# A nanobody against a bacterial DUF2853 family protein

An arginine on one helix of the target, a bacterial DUF2853 family protein, offers a positive charge to an approaching binder. Nearby lie lysines and a short turn flanked by a histidine and an isoleucine. All structures and binding outcomes described here are computational estimates, and none has been measured.

Target sequence: MADWAADVKKYAPDADDTVIAGIVKHCGIALQSADSSLVSFSDPAELARVRESFLKKKLGLTEDDASLDAAISSVGAKLAGTSRRNRVTVYYLLADHFGKLSLFG

Starting nanobody: QVQLVESGGGLVQAGGSLRLSCAASGYTFSTYEMGWFRQAPGKEREGVAAMTSDGSKALYADSVKGRFTISRDKGKNTVYLQMDSLKPEDTATYYCAAGDDIYSPGDFDQWGQGTQVTVSS

The predicted pose of the binder on its target:
């Protein structure tokens, strides 16, 4: 099993393992395929899915689409040094950005 | 009122095959992402397979890859799980579930009653 926590901690060294485990559980079998365990920042349909499902529904955010898309872009910029952008890490950084990590702990 | 009804479970010998069906009623099937979960006695429920609403992408648990196939028929409002090369460890109650995003199956909130699959050695 991949070490999702290690990747999160490259960008958030103080990340709580319980929160990371909650995000791993949220993603479920999506983490058991190489393609679905990553987020493609060049795929507009995938980014819309992150906005509509994760940000709006799971995190309960009511900001407008432009603000949510800007946050997604900001996380993408933080991960630009790697070609593999792990879904767990993307979701962790977005939840942290909006102060919603407690939903997973 | 939405309902998901599973069928096709039963007793089968190891190496055999079964096809589970999940009929959806009460809302538009084409807008839901669908999944199959299973729970054996004394174990936590686990995801088995999931498919996008348009059928373009399917996900599988490592334990079933190459043996199970999820599919959907929007004309019949039905999702299927073809189970081949069955093993005793596949014995469980199998549940159909629906949600908004196969990448977030932890949020699936519409569930069927389950159908029993028993694989004898």
């Amino acid at each position: 099993m991949a070490d999702w926590a290690a990747d999160v901690k490259k960008y958030a060294p103080d990340a709580d393992d319980t929160v990371i485990a909650g995000i791993v559980k949220h993603c479920g079998i999506a983490l058991q395929s190489a393609d679905s365990s990553l987020v493609s920042f060049s795929d507009p349909a995938e980014l819309a899915r992150v906005r509509e499902s994760f940000l709006k529904k799971k995190l309960g955010l009511t900001e407008d689409d432009a603000s949510l898309d800007a946050a997604i872009s900001s996380v993408g910029a933080k991960l630009a040094g790697t070609s593999r952008r792990n879904r767990v890490t993307v979701y962790y950084l977005l939840a942290d950005h909006f102060g919603k990590l407690s939903l997973f702990g | 009122q939405v309902q998901l009804v599973e069928s096709g479970g039963g007793l089968v010998q190891a190496g055999g095959s079964l096809r589970l069906s999940c009929a959806a009623s009460g809302y538009t099937f084409s807008t839901y992402e669908m999944g199959w979960f299973r729970q054996a006695p004394g174990k936590e429920r686990e995801g088995v397979a999931a498919m996008t609403s348009d059928g373009s992408k399917a996900l599988y648990a490592d334990s079933v890859k190459g043996r199970f196939t999820i599919s959907r028929d929007k004309g019949k409002n039905t999702v299927y799980l073809q189970m081949d090369s069955l093993k005793p460890e596949d014995t469980a109650t199998y549940y159909c579930a629906a949600g908004d995003d196969i990448y977030s199956p932890g949020d699936f909130d519409q569930w069927g009653q389950g159908t029993q699959v028993t694989v004898s050695s």

Residues are numbered sequentially along each chain, without an antibody numbering scheme. Initially, that arginine, Arg49, forms salt bridges with the binder's Glu33 in CDR1 and Asp101 in CDR3. The rest of CDR3 reaches the target's His26, Cys27, Lys57 and Lys58, among others, while CDR2 rests on target Ile29 and Ala30. Each design modifies the incumbent, meaning the best sequence so far, and is compared with it.

## 1. L59P + G106T

In the L59P + G106T variant, the predicted bond with the target is far weaker than in the incumbent. In CDR2, Pro59 keeps leucine's contact with target Ile29 but loses Ala30. In CDR3, Thr106 still hydrogen-bonds to the backbone of target His26, but glycine's backbone-to-backbone pairing disappears. Either substitution could be responsible.

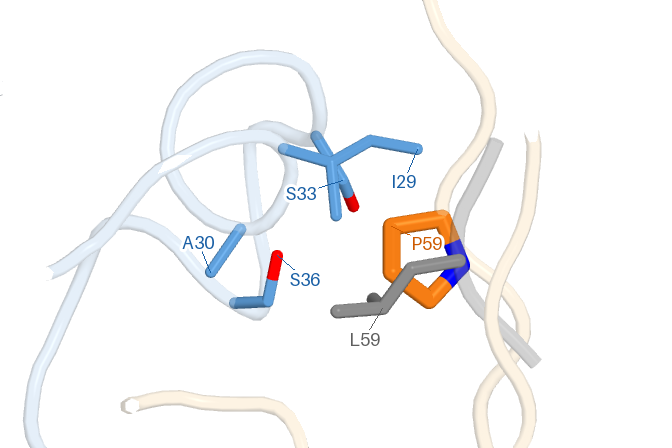
L59P beside target Ile29, Ala30, Ser33 and Ser36, with the old side chain gray, the new one orange and target residues blue. Only one of the repeated predictions is pictured each time, with dashes for its possible hydrogen bonds; some don't hold up in repeat predictions, and the text doesn't count them.

## 2. D101R

Carrying D101R, the binder is expected to interact far more weakly than the incumbent. Asp101 pairs with target Arg49 and hydrogen-bonds to target Ser53, whereas the variant has no reliable placement. Repulsion between the arginines is a plausible cause.

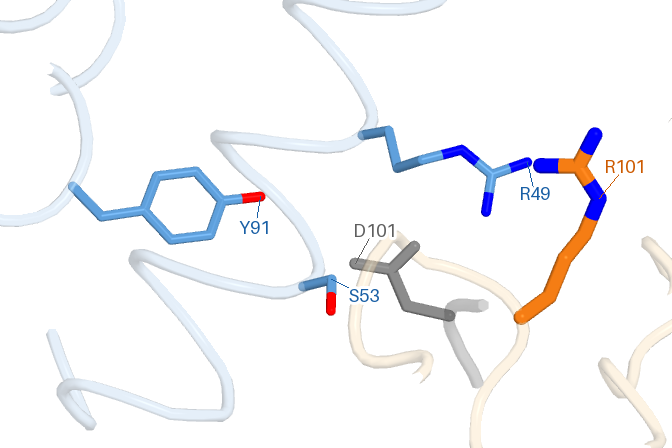
D101R laid onto the earlier pose, near target Arg49, Ser53 and Tyr91.

## 3. E33R + Y103F

Predicted affinity following E33R + Y103F turns out much lower, and the pose becomes uncertain. The binder's Glu33 reverses its charge opposite target Arg49, while Tyr103, which lay against target Ala30, Ser36, Arg49 and Arg87, loses its hydroxyl. Charge reversal is the likelier culprit, although it is not isolated.

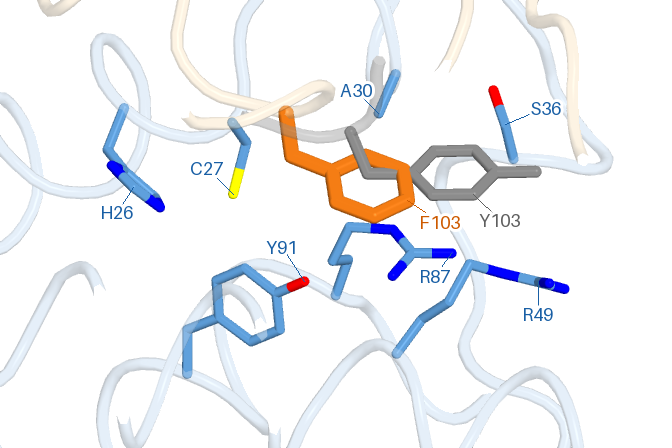
Y103F among target residues including Ala30, Ser36, Arg49 and Arg87.

## 4. A50L

Against the target, the A50L form is predicted to outperform the incumbent, and it takes its place. The binder's Ala50, in CDR2, only grazes target Ile29, whereas leucine packs against it. Better hydrophobic burial probably outweighs the contact lost between binder Tyr103 and target Ala30.

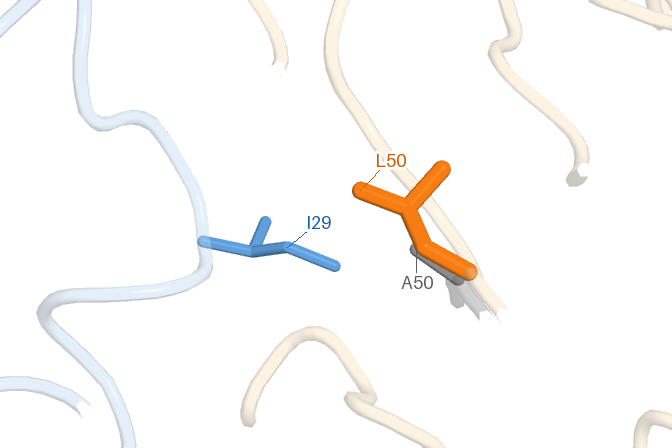
A50L next to target Ile29.

## 5. Y103N

The model suggests that Y103N leaves recognition essentially unchanged, so the incumbent stays. Asparagine gives up tyrosine's packing on target Arg49, keeps Arg87 and hydrogen-bonds to Ser36. The binder's own Lys57 also bonds to target Ser36, while binder Ser104 loses its bond to target His26. Gains and losses appear to balance, making the ring dispensable.

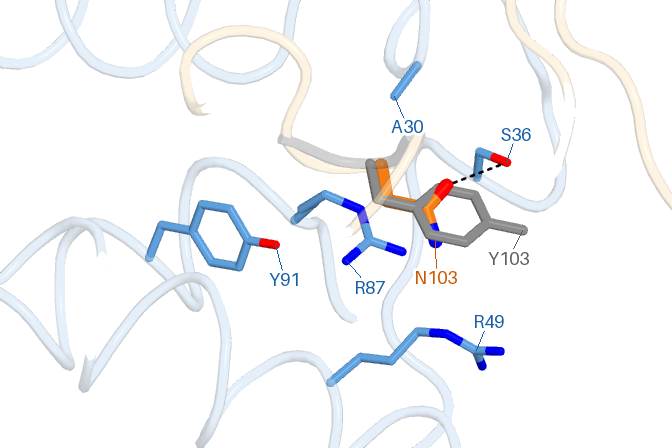
Y103N with target Ala30, Ser36, Arg49, Arg87 and Tyr91.

## 6. G106Y

In the G106Y variant, modelled binding is weaker than in the incumbent. Glycine's backbone bond to target His26 gives way to glancing contact with Lys25 and His26, and binder Asp107 loses its packing on target His26 and Lys58. A large side chain may prevent the loop from approaching closely.

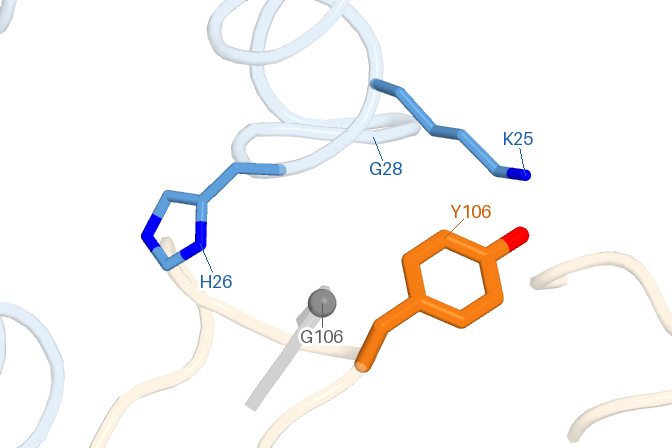
G106Y beside target Lys25, His26 and Gly28.

## 7. D100E + D101E

With D100E + D101E, the binder forms a far weaker predicted interaction than the incumbent. In CDR3, Glu100 preserves the salt bridge to target Lys57. Glu101 still bonds to target Ser53, but neither it nor binder Glu33 now bridges to target Arg49. Since the charges are unchanged, side-chain length seems to matter at one or both positions.

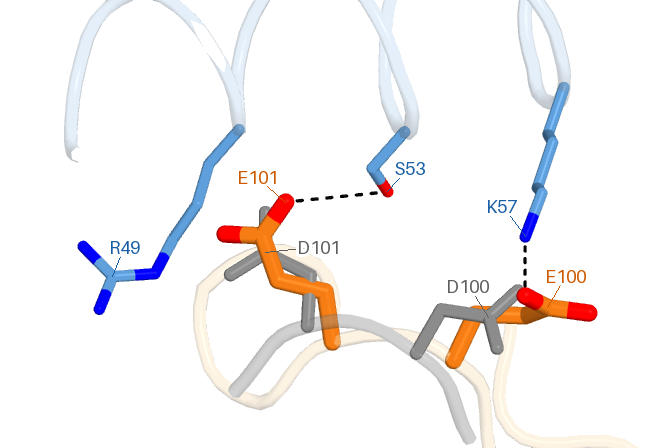
D100E and D101E facing target Arg49, Ser53 and Lys57.

## 8. D101A

Computed affinity after D101A falls sharply. Alanine merely brushes target Ser53, and the salt bridges from both binder Asp101 and Glu33 to target Arg49 vanish. Because this substitution stands alone and adds neither bulk nor positive charge, it suggests that the carboxylate itself helps organize the site.

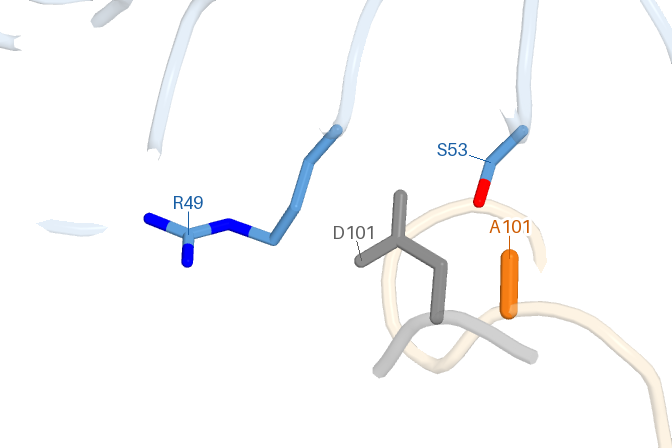
D101A opposite target Arg49 and Ser53.

## 9. D107S

The D107S form performs better than the incumbent in prediction and is carried forward alongside A50L. In CDR3, Asp107 packs against target His26 and Lys58, which serine touches only lightly. Meanwhile, binder Asp100 gains packing and a hydrogen bond with target Ser53. A smaller, neutral neighbour may let that aspartate settle more favorably.

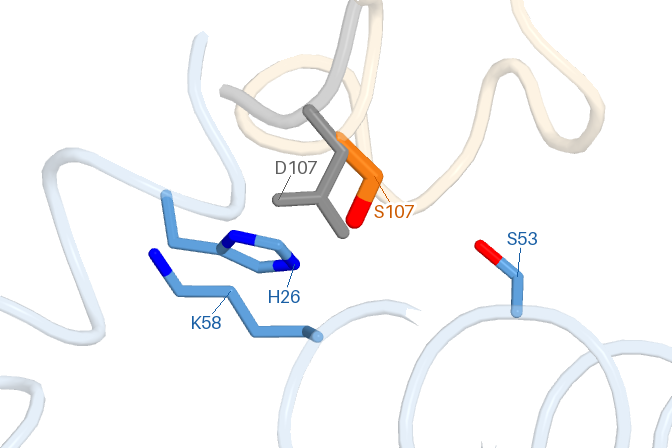
D107S near target His26, Ser53 and Lys58.

## 10. E33R + T52V

The model indicates that E33R + T52V severely hinders recognition, leaving no dependable pose. In CDR2, the binder's Thr52 had only marginal contact with target Arg49, whereas Glu33 formed a salt bridge with it. Both designs containing E33R fare poorly, which points toward charge repulsion without excluding a contribution from valine.

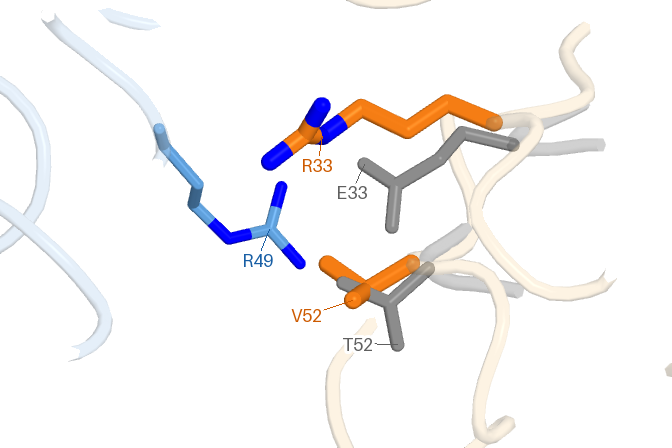
E33R and T52V laid onto the earlier pose, beside target Arg49.

## 11. S107H

In the S107H variant, the bond is computed to be weaker than in the incumbent. Histidine packs against target Lys57 and Lys58, which serine only skims. However, binder Asp100 loses its packing on target Ser53, and binder Ser104 its hydrogen bond to target Tyr91. The added bulk seems to unsettle neighbouring contacts.

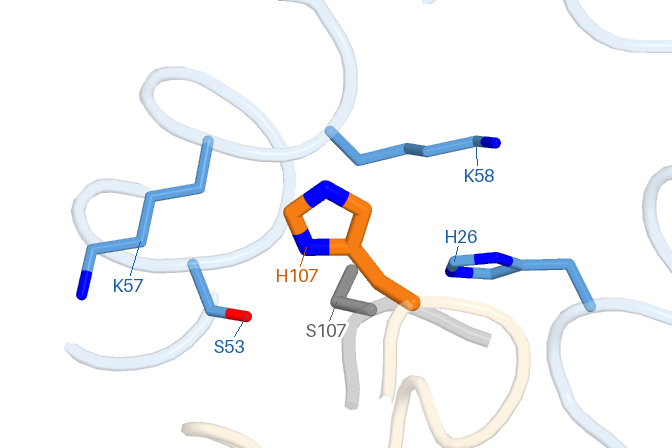
S107H among target His26, Ser53, Lys57 and Lys58.

## 12. D101K + S104L

Carrying D101K + S104L, the binder is predicted to engage far more weakly, and it cannot be placed with confidence. Lysine puts a positive charge opposite target Arg49, and leucine removes the hydroxyl of binder Ser104, a residue that hydrogen-bonded to target His26 and Tyr91. Earlier results at position 101 could suffice to explain this, so leucine's effect remains unknown.

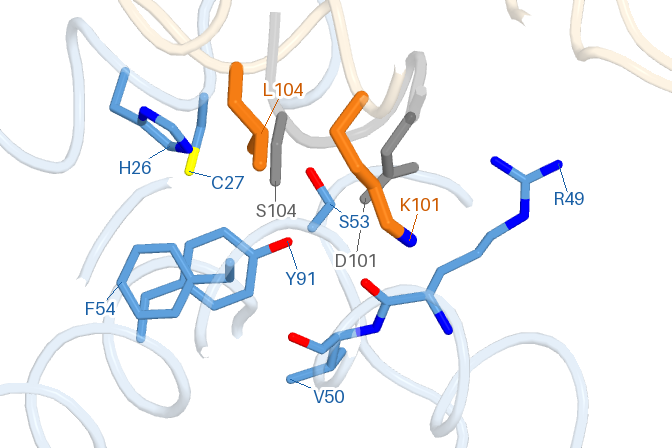
D101K and S104L laid onto the earlier pose, near target residues including His26, Arg49, Ser53 and Tyr91.

## 13. D101W + D109Y

Expected affinity following D101W + D109Y is much lower, again without a trustworthy pose. Both CDR3 aspartates formed salt bridges in the incumbent, Asp101 with target Arg49 and Asp109 with target Lys57. Bulky, uncharged rings cannot reproduce that pairing, though their separate costs are unresolved.

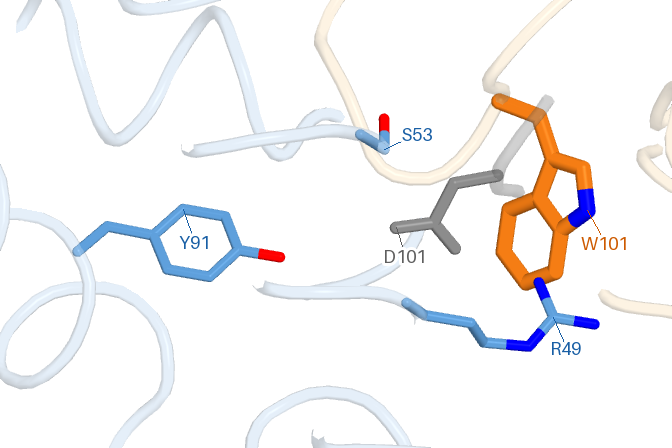
D101W laid onto the earlier pose, near target Arg49, Ser53 and Tyr91.

## 14. L50F + D101E

Against the target, the L50F + D101E form is predicted to do far worse than the incumbent. Binder Phe50 packs on target Ile29, as leucine does. Glu101 touches target Arg49 without forming a salt bridge, and binder Asp100 loses its hold on target Ser53. The repeated loss of this bridge implicates glutamate, but phenylalanine is not tested alone.

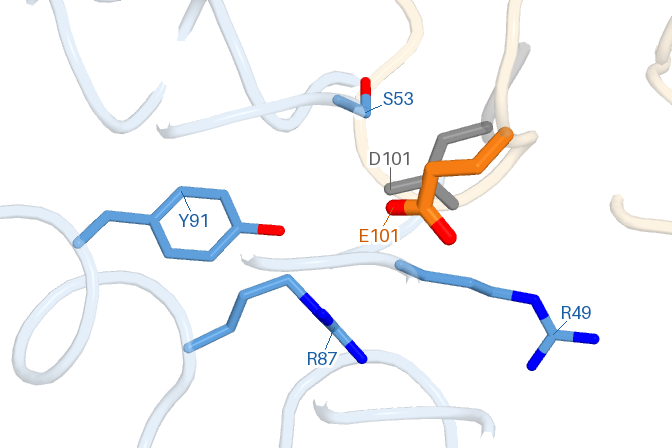
D101E with target Arg49, Ser53, Arg87 and Tyr91.

## 15. T28G + P105D

The model suggests that T28G + P105D enhances recognition, and the pair joins the incumbent. Binder position 28, in CDR1, makes no stable target contact before or after. In CDR3, Pro105 simply packs on target Cys27. Asp105 forms backbone bonds with target His26 and Cys27, packs against Cys27 and Gly28, and hydrogen-bonds to the Ile29 backbone.

Unlike proline, aspartate has a backbone NH to donate, and its carboxylate can accept a bond from an exposed amide. This makes P105D the likelier source of the gain, although the substitutions are not separated.

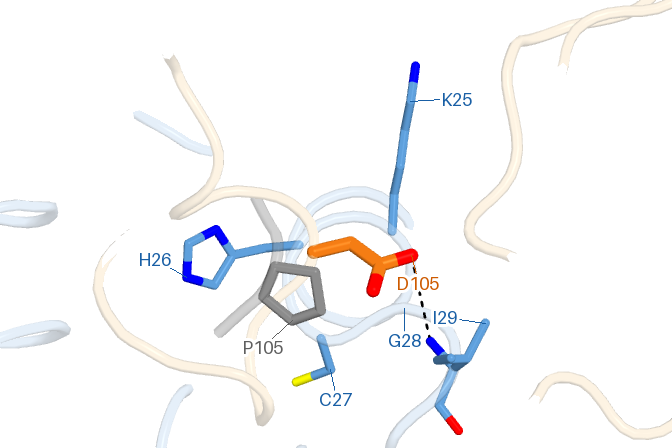
P105D along target Lys25, His26, Cys27, Gly28 and Ile29.

## 16. S107T

In the S107T variant, predicted binding is far weaker than in the incumbent. Serine lightly touches target His26 and Ser53, and threonine only Ser53. Binder Asp105 loses its backbone bond to target Cys27, while binder Asp101 gains contacts with target Arg49 and Ser53. Branching may strain the loop, but these shifts hardly explain so large a loss.

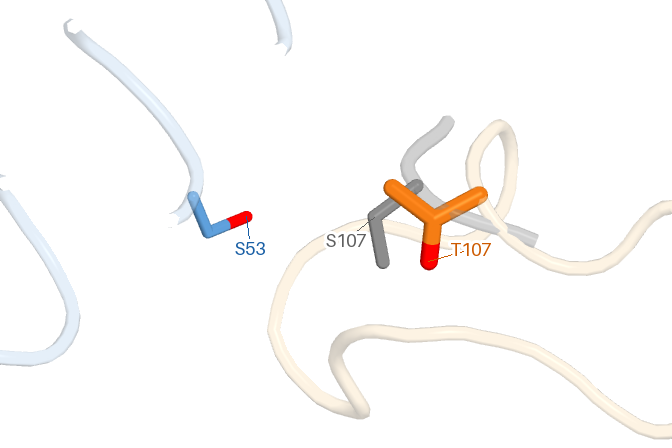
S107T beside target Ser53.

## 17. D105F

With D105F, the binder's modelled interaction is much weaker than the incumbent's. Phenylalanine keeps the backbone bond to target His26 but loses aspartate's contacts with Cys27, Gly28 and Ile29. Binder Gly106 also loses its bond to target His26, and framework Glu44 its salt bridge to target Lys25. A backbone NH alone therefore seems insufficient, and a short polar side chain appears to suit this turn.

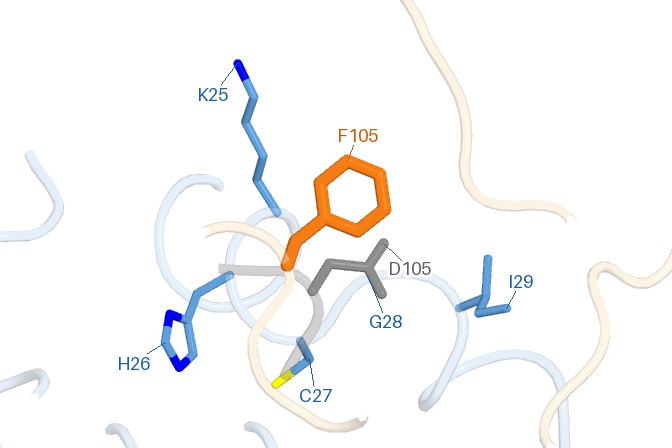
D105F against target Lys25, His26, Cys27, Gly28 and Ile29.

## What the target favors

The best design combines T28G + A50L + P105D + D107S. Its interface is confidently modelled, and it is predicted to bind far better than the starting nanobody.

Final sequence: QVQLVESGGGLVQAGGSLRLSCAASGYGFSTYEMGWFRQAPGKEREGVALMTSDGSKALYADSVKGRFTISRDKGKNTVYLQMDSLKPEDTATYYCAAGDDIYSDGSFDQWGQGTQVTVSS

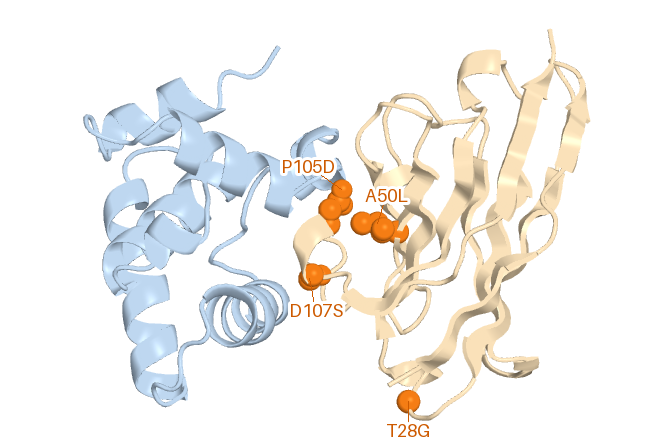
The final complex, with the target pale blue, the binder pale orange and side chains that differ from the start shown as orange spheres.

The predictions favor acidic side chains at binder positions 33 and 101, facing target Arg49, with aspartate preferred at 101. Binder Asp100 adds a salt bridge to target Lys57 and a hydrogen bond to Ser53. At the target's turn from His26 to Ile29, they favor close hydrogen bonding through binder Ser104, Asp105 and Gly106, followed by a small, unbranched serine at 107.

Binder leucines at 50 and 59 cover target Ile29, and position 103 accepts either tyrosine or asparagine. Framework Glu44 contacts target Lys25, and framework Asp62 and Lys65 contact target Gln32, although none is varied here. The predictions argue against positive charge near target Arg49, against removing or lengthening binder Asp101, and against bulky side chains at binder positions 105 to 107.